User: What surface does this nanobody cover on its target, a BolA family transcriptional regulator from Alphaproteobacteria?

Target: MSNSKLGPLGLEIESRIQVGLSPVFLQVVDESELHIGHAGYREGGESHFKIIIDSQSMSAYSRIEGHRKIHGLLDDLLKEKIHALSIVYK

Starting nanobody: QVQLQESGGGLVQAGGSLRLSCKASGITVSNFAMTWYRQAPGKERELVALIYPDGITRTVDSVKGRFTISRDNVQNTVYLEMNNLKPEDTAVYYCNAWAQFSLRSYWGQGTQVTVSS

This is the structural model for those sequences.
């Protein structure tokens, strides 16, 4: 189930990707509830995120380059706050 | 030289309203993602609301329907209108500008908002 409600960290992630890449489509999903009881789970959510981004906006990059670009925009968050991040191209 | 100057903070009773302003110089606010953050004592700074260069706005769920971000391109100023204020909204509020296609950002000095019960 997609989670369209975002707290402060989810909106931070969205804003960095939107500003940095200007994708035609972007959805940030907080998937923390899918990981209750696993390492990295944080009560209150905002630990596990999925990024859904249009492949056309990323077509100038290989998948590896696109992945690195997104991780670069989120580098400090990935080190300190985000336990897991997945990226889906549509 | 870029400056962001917040104003409009103060002491207000619960249920009250305040309008924060962020006057910018050295940048044009419509070219930036303009964001309000807040930091309560002992807590990390958190995003509250933002307005993208194209004018689309976002707010966190905890303040949705109570806070509205807007901007005036003639005055080069961004606003945060805060209604139905609650004690948990007590924080220093910061204006931030994030350059499109870069990682450079600019911060204001902050304005204190205190909501008494």

Expert: It mainly covers the target helix from Pro8 to Gly20, reaching also to Leu73 and Lys81. The binder's framework meets target Pro8, Leu11 and Glu12, its CDR2 loop meets Glu14 through Val19, and its CDR3 gathers around Val19. Numbering is sequential along each chain, not an antibody scheme. All structures and binding outcomes here are computational estimates, not measurements.

User: What does W98L+F101Y do?

Expert: Predicted affinity increases greatly, making this the best design so far. Both CDR3 positions keep their contacts with target Val19, Leu98 by packing and Tyr101 through a backbone hydrogen bond. Binder Leu103 gains target Arg16, Val19 and Gly20, while contacts with Ser22 disappear. A smaller residue at 98 may let the loop settle closer, though neither swap is isolated.

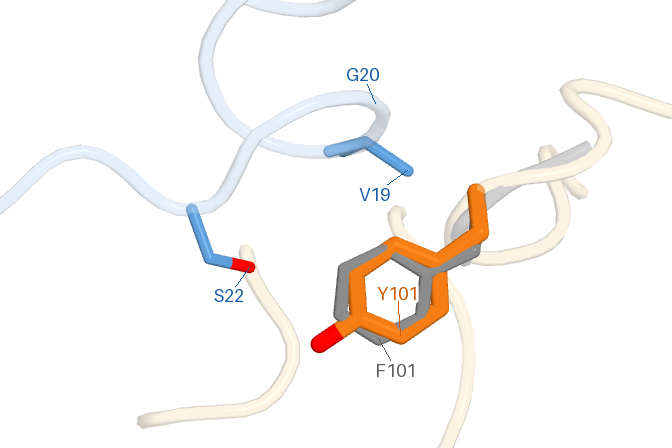
F101Y beside target Val19, Gly20 and Ser22, with the old side chain gray, the new one orange and target residues blue. In every panel, a dashed line is a polar contact in that particular model; the text counts only contacts that most of the models share.

User: Building on that, what about F32Y+L103G?

Expert: Predicted affinity is about the same, so neither swap is kept. Binder position 32, in CDR1, has no steady target contact either way. Gly103 gives up the leucine's packing, including against target Leu73, while binder Leu98 gains target Arg16. The leucine at 103 therefore looks dispensable.

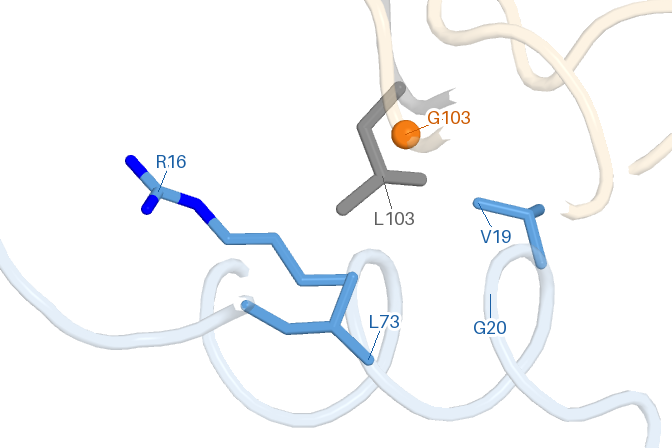
L103G near target Arg16, Val19, Gly20 and Leu73.

User: And R58K+Q100N?

Expert: This variant has lower predicted affinity. Binder Lys58 preserves the salt bridge to target Glu14, and Asn100 in CDR3 still rests against target Val19. Only binder Leu103's contact with target Arg16 is lost, which hardly explains the decline.

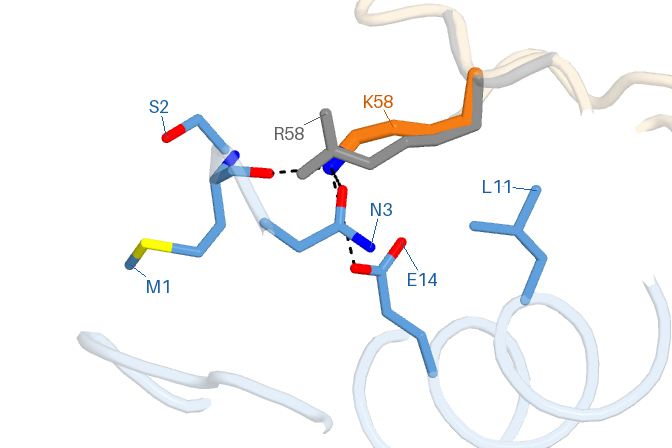
R58K with target Leu11, Glu14 and the N-terminal residues.

User: How does L50F+L98W fare?

Expert: Predicted affinity decreases sharply, and no reliable complex emerges. Binder Leu50 only grazes target Leu11 and Ser15, while binder Leu98 lies against target Val19. Larger rings may crowd the helix, although the starting design does accommodate Trp98.

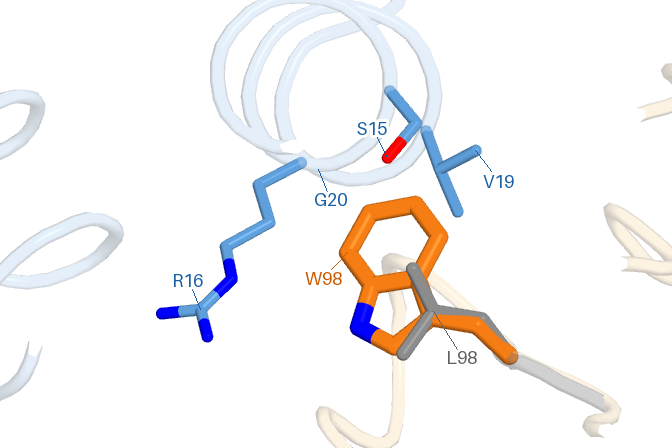
L98W laid onto the earlier design's pose, near target Ser15, Arg16 and Val19.

User: What happens with R58I+L98Q?

Expert: Predicted affinity is far lower. Binder Ile58 cannot form the salt bridge to target Glu14, and the framework loses packing against target Pro8 and Leu11. Binder Gln98 gains a hydrogen bond to the backbone of target Arg16, but placing a polar amide against hydrophobic Val19 may cost more than that bond returns.

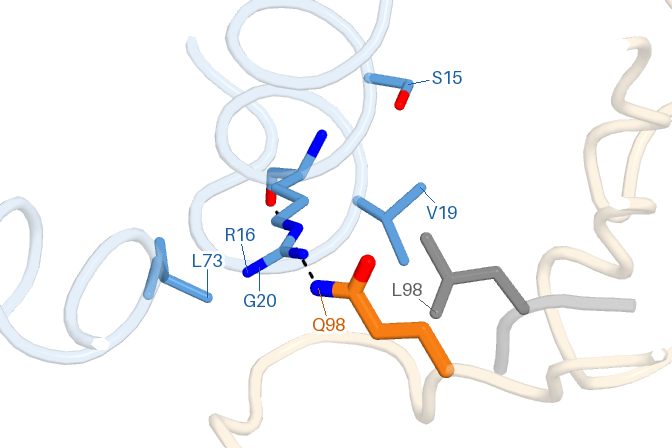
L98Q among target Ser15, Arg16, Val19 and Leu73.

User: What about Y52F+Y101L?

Expert: There is a large decrease in predicted affinity. Binder Phe52 still packs along the helix but, lacking the hydroxyl, loses hydrogen bonds to target Glu14 and the Ser15 backbone. Binder Leu101 retains the backbone bond to target Val19. That points toward the missing hydroxyl without isolating it.

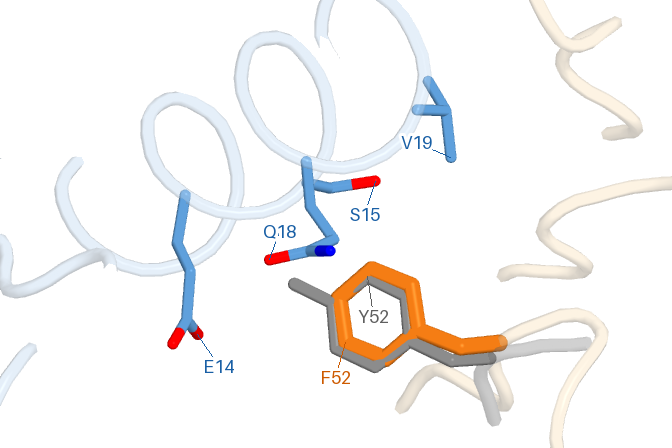
Y52F against target Glu14, Ser15, Gln18 and Val19.

User: And Y52I+L103N?

Expert: Predicted affinity is much lower, and the binder cannot be placed with confidence. Isoleucine lacks the ring and hydroxyl that binder Tyr52 sets against the target helix, while asparagine puts a polar group where leucine meets target Val19 and Leu73. Either could contribute.

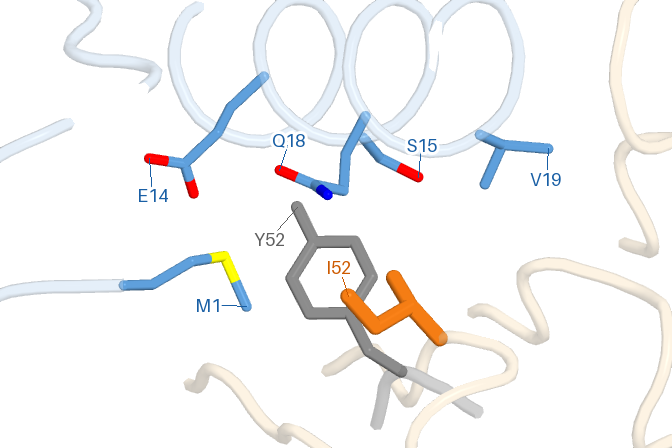
Y52I near target Glu14, Ser15, Gln18 and Val19.

User: What comes of L50D+Y101Q?

Expert: Predicted affinity decreases steeply, with no dependable pose. Binder Asp50 may bury a charge near target Leu11. Glutamine at 101 could in principle keep the backbone bond to target Val19, but its contacts are unknown.

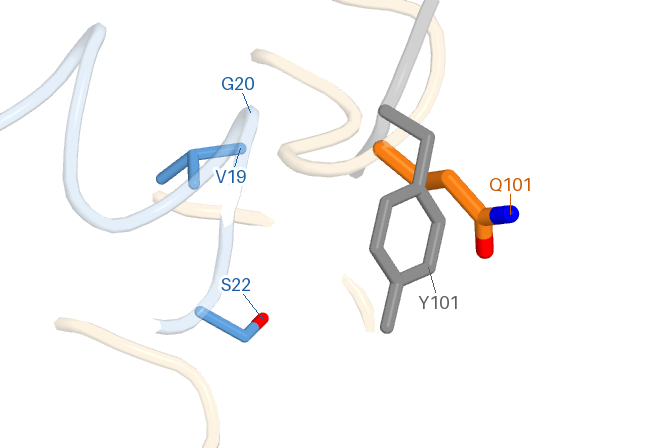
Y101Q laid onto the earlier design's pose, beside target Val19, Gly20 and Ser22.

User: How about L50P+L103F?

Expert: This gives far lower predicted affinity and leaves the binding geometry uncertain. Proline lacks a backbone amide hydrogen and may distort the strand leading into CDR2. Binder Phe103 also brings extra bulk to the spot between target Val19 and Leu73.

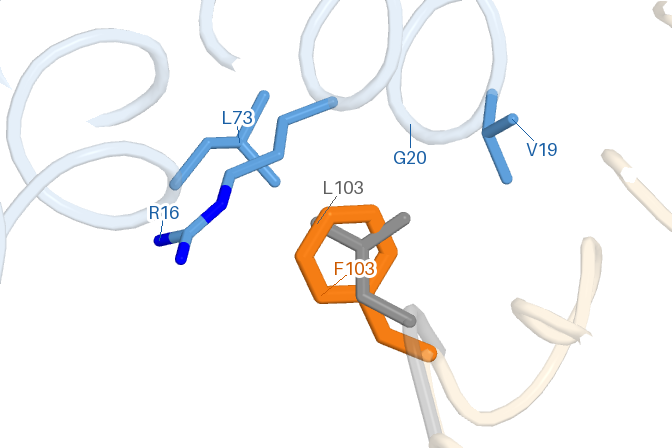
L103F beside target Arg16, Val19, Gly20 and Leu73.

User: What does A33L+Y101D do?

Expert: Predicted affinity decreases. Leu33 in CDR1 gains packing against target Ser15 and Val19, but binder Asp101 loses the backbone bond to Val19, and binder Leu103 lets go of that helix. The added packing apparently fails to offset a loosened CDR3.

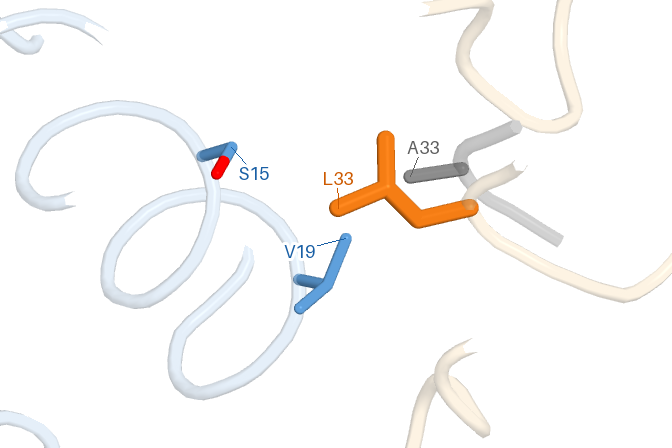
A33L next to target Ser15 and Val19.

User: And Y52V+A99S?

Expert: Predicted affinity is far lower, with no trustworthy model of the complex. Valine cannot reproduce binder Tyr52's hydrogen bonds to target Glu14 and Ser15. Serine adds polarity where binder Ala99 just brushes target Val19, so the cause may be shared.

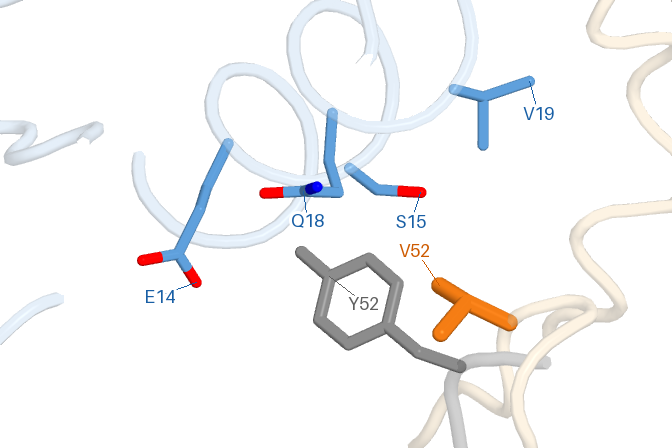
Y52V facing target Glu14, Ser15, Gln18 and Val19.

User: What about A33W+R58D?

Expert: A large decrease in predicted affinity follows, and the pose is unresolved. Binder Asp58 would face target Glu14 with a like charge, probably turning attraction into repulsion. Tryptophan may also be too big for binder Ala33's place near target Val19.

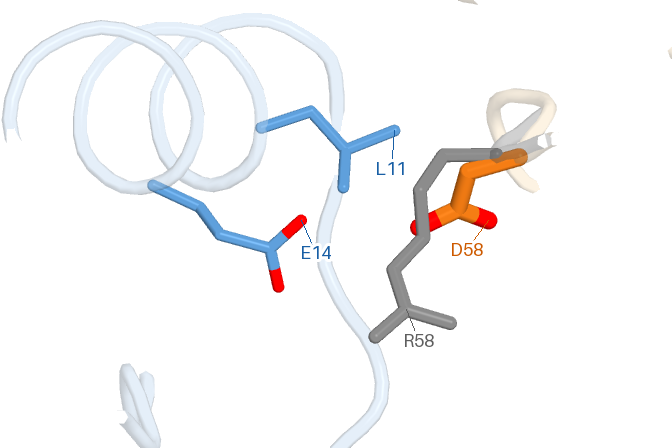
R58D laid onto the earlier design's pose, near target Leu11 and Glu14.

User: How does R58I+L103S compare?

Expert: Predicted affinity is essentially unchanged, so W98L+F101Y remains the best design so far. Binder Ile58 keeps target Leu11 but loses the Glu14 salt bridge, and binder Ser103 holds only target Leu73. New contacts, from the framework to target Lys81 and from binder Leu50 to target Ser15, may compensate. Since R58I is tolerated here, L98Q becomes the likelier problem in R58I+L98Q.

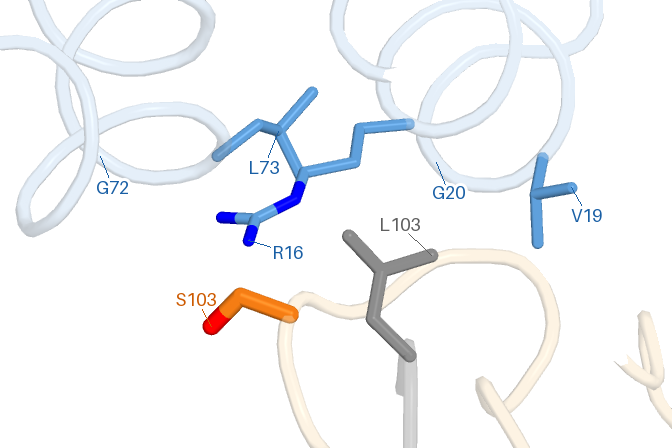
L103S near target Arg16, Val19, Gly72 and Leu73.

User: And Y101W+L103Y?

Expert: Predicted affinity is lower. Binder Trp101 keeps the backbone bond to target Val19. Binder Tyr103 touches target Leu73 and gains a hydrogen bond to Lys69, but leaves Arg16, Val19 and Gly20. Small residues at 103 shed those contacts without evident penalty, so added bulk is a more plausible cause.

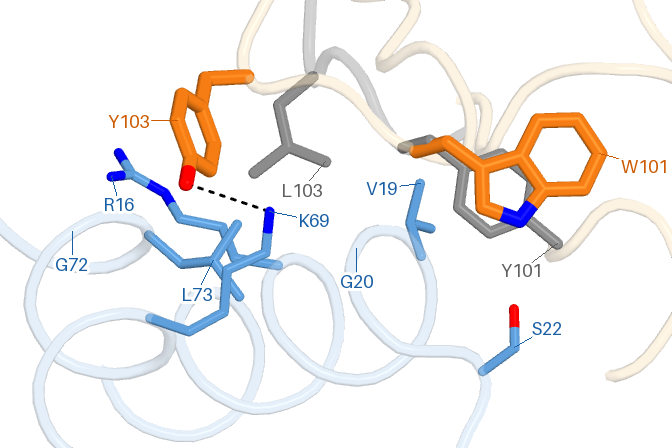
Y101W+L103Y with target Val19, Ser22, Lys69 and Leu73.

User: What happens with L103G+S105Q?

Expert: Predicted affinity increases, and this variant becomes the best design so far. Binder Gly103 only skims target Leu73, and binder Gln105 comes lightly against target Arg16. Binder Leu50 and Leu98 gain packing on target Ser15, with Leu98 also reaching Arg16, although binder Gln100 leaves target Val19. L103G brought no gain alongside F32Y, so Gln105 or the pairing may help reseat the loop.

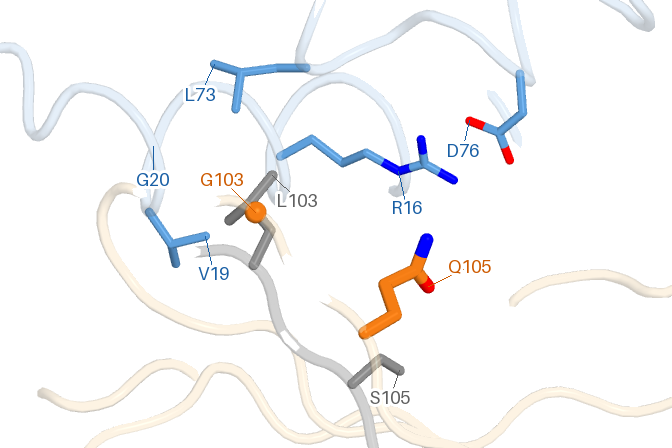
L103G+S105Q near target Arg16, Val19, Leu73 and Asp76.

User: From that design, what does A33I+Q105Y do?

Expert: Predicted affinity decreases greatly, and no convincing pose is found. Binder Ala33 and Gln105 sit just within reach of target Val19 and Arg16, respectively. A branched side chain and an aromatic ring may not fit those margins.

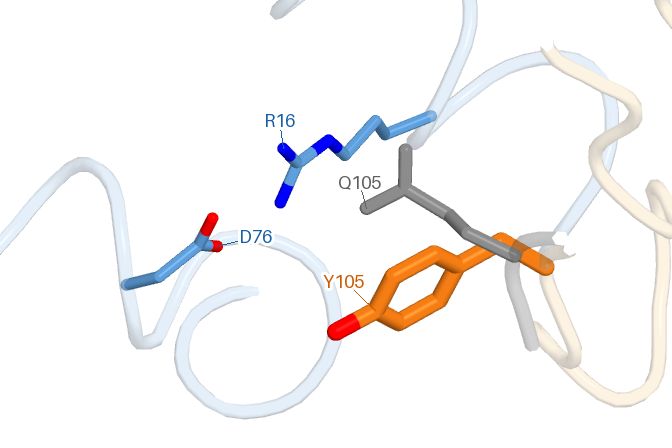
Q105Y laid onto the earlier design's pose, beside target Arg16 and Asp76.

User: How about R58K+A99S?

Expert: Predicted affinity is much lower. Binder Lys58 keeps target Leu11 and Glu14, and binder Ser99 still grazes target Val19. However, binder Tyr101 loses its backbone hydrogen bonds to target Val19 and Lys69. Serine may reshape CDR3, though both variants containing Lys58 also lose ground.

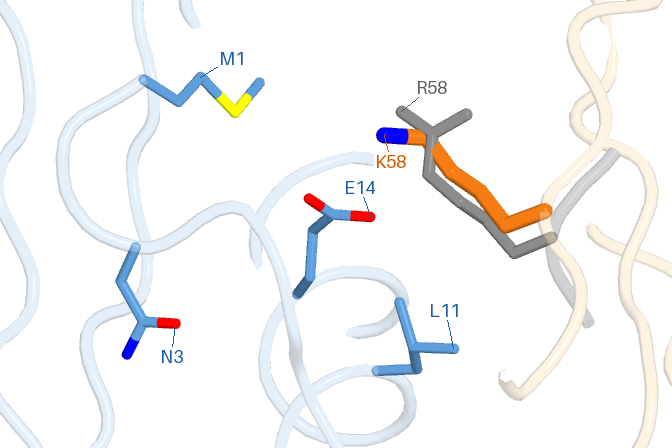
R58K with target Met1, Asn3, Leu11 and Glu14.

User: And Y52M+Y101N?

Expert: The decrease in predicted affinity is large. Binder Met52 still packs along the helix but loses target Met1 and the hydrogen bonds to Glu14 and Ser15. Binder Asn101 keeps the bond to target Lys69 but not to Val19. Packing alone seems a poor substitute for these polar anchors.

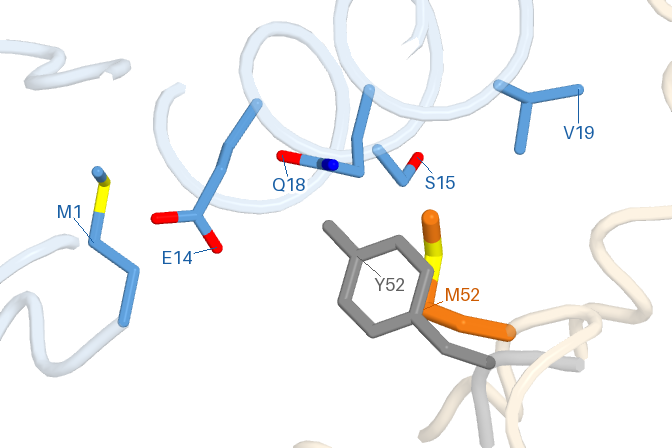
Y52M beside target Met1, Glu14, Ser15, Gln18 and Val19.

User: What about T59K+L98I?

Expert: Predicted affinity is lower. Binder position 59 makes only glancing contact with target Leu11 either way. Binder Ile98 keeps target Val19 but loses Ser15 and Arg16, suggesting that branching nearer the backbone fits this surface less well.

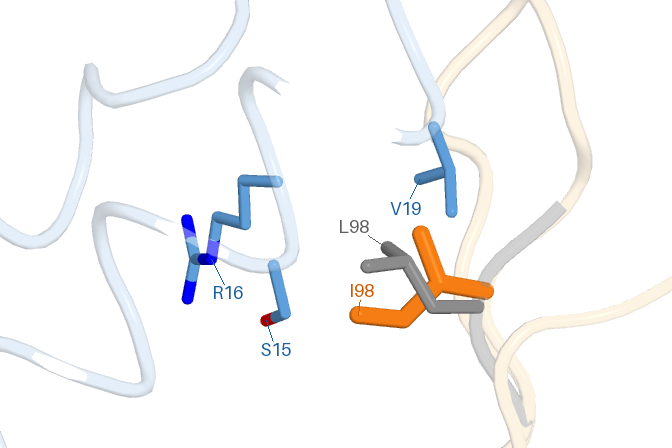
L98I against target Ser15, Arg16 and Val19.

User: Which design is best overall?

Expert: The one carrying W98L+F101Y+L103G+S105Q. Its predicted affinity is far higher than the starting design's, and its modelled interface is moderately confident.

Final nanobody: QVQLQESGGGLVQAGGSLRLSCKASGITVSNFAMTWYRQAPGKERELVALIYPDGITRTVDSVKGRFTISRDNVQNTVYLEMNNLKPEDTAVYYCNALAQYSGRQYWGQGTQVTVSS

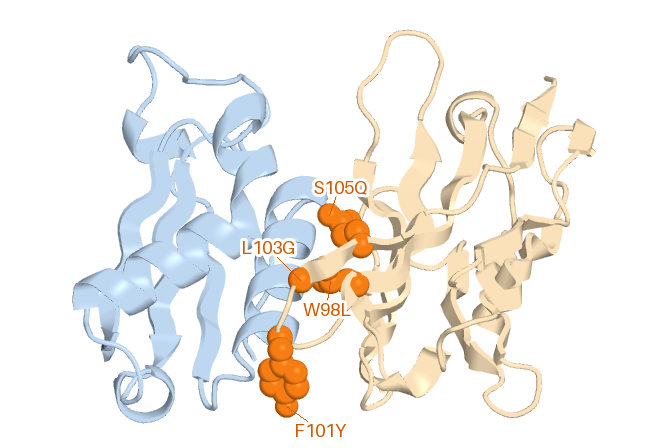
The final complex, with the target pale blue, the binder pale orange and side chains that differ from the start as orange spheres.

User: What does this target want from a binder?

Expert: The predictions favor close packing along the target helix, secured by hydrogen bonds, though paired swaps leave individual roles inferred. At binder position 52 they favor tyrosine, whose ring covers target Ser15, Gln18 and Val19 and whose hydroxyl reaches Glu14. At 98 they favor leucine against target Val19, with a CDR3 shape that lets the backbone of Tyr101 bond to that same residue. Position 103 can be small, and does best as glycine paired with Gln105.

Binder Arg58 suits target Leu11 and Glu14, although its salt bridge appears replaceable. The unvaried framework supplies the rest: Tyr37 bonds to target Glu12, Glu44 pairs with target Lys81, and Leu47 covers target Pro8 and Leu11.

The predictions disfavor variants that replace binder Tyr52 or Leu50, enlarge Ala33, put glutamine at 98 or serine at 99, or set a negative charge opposite target Glu14.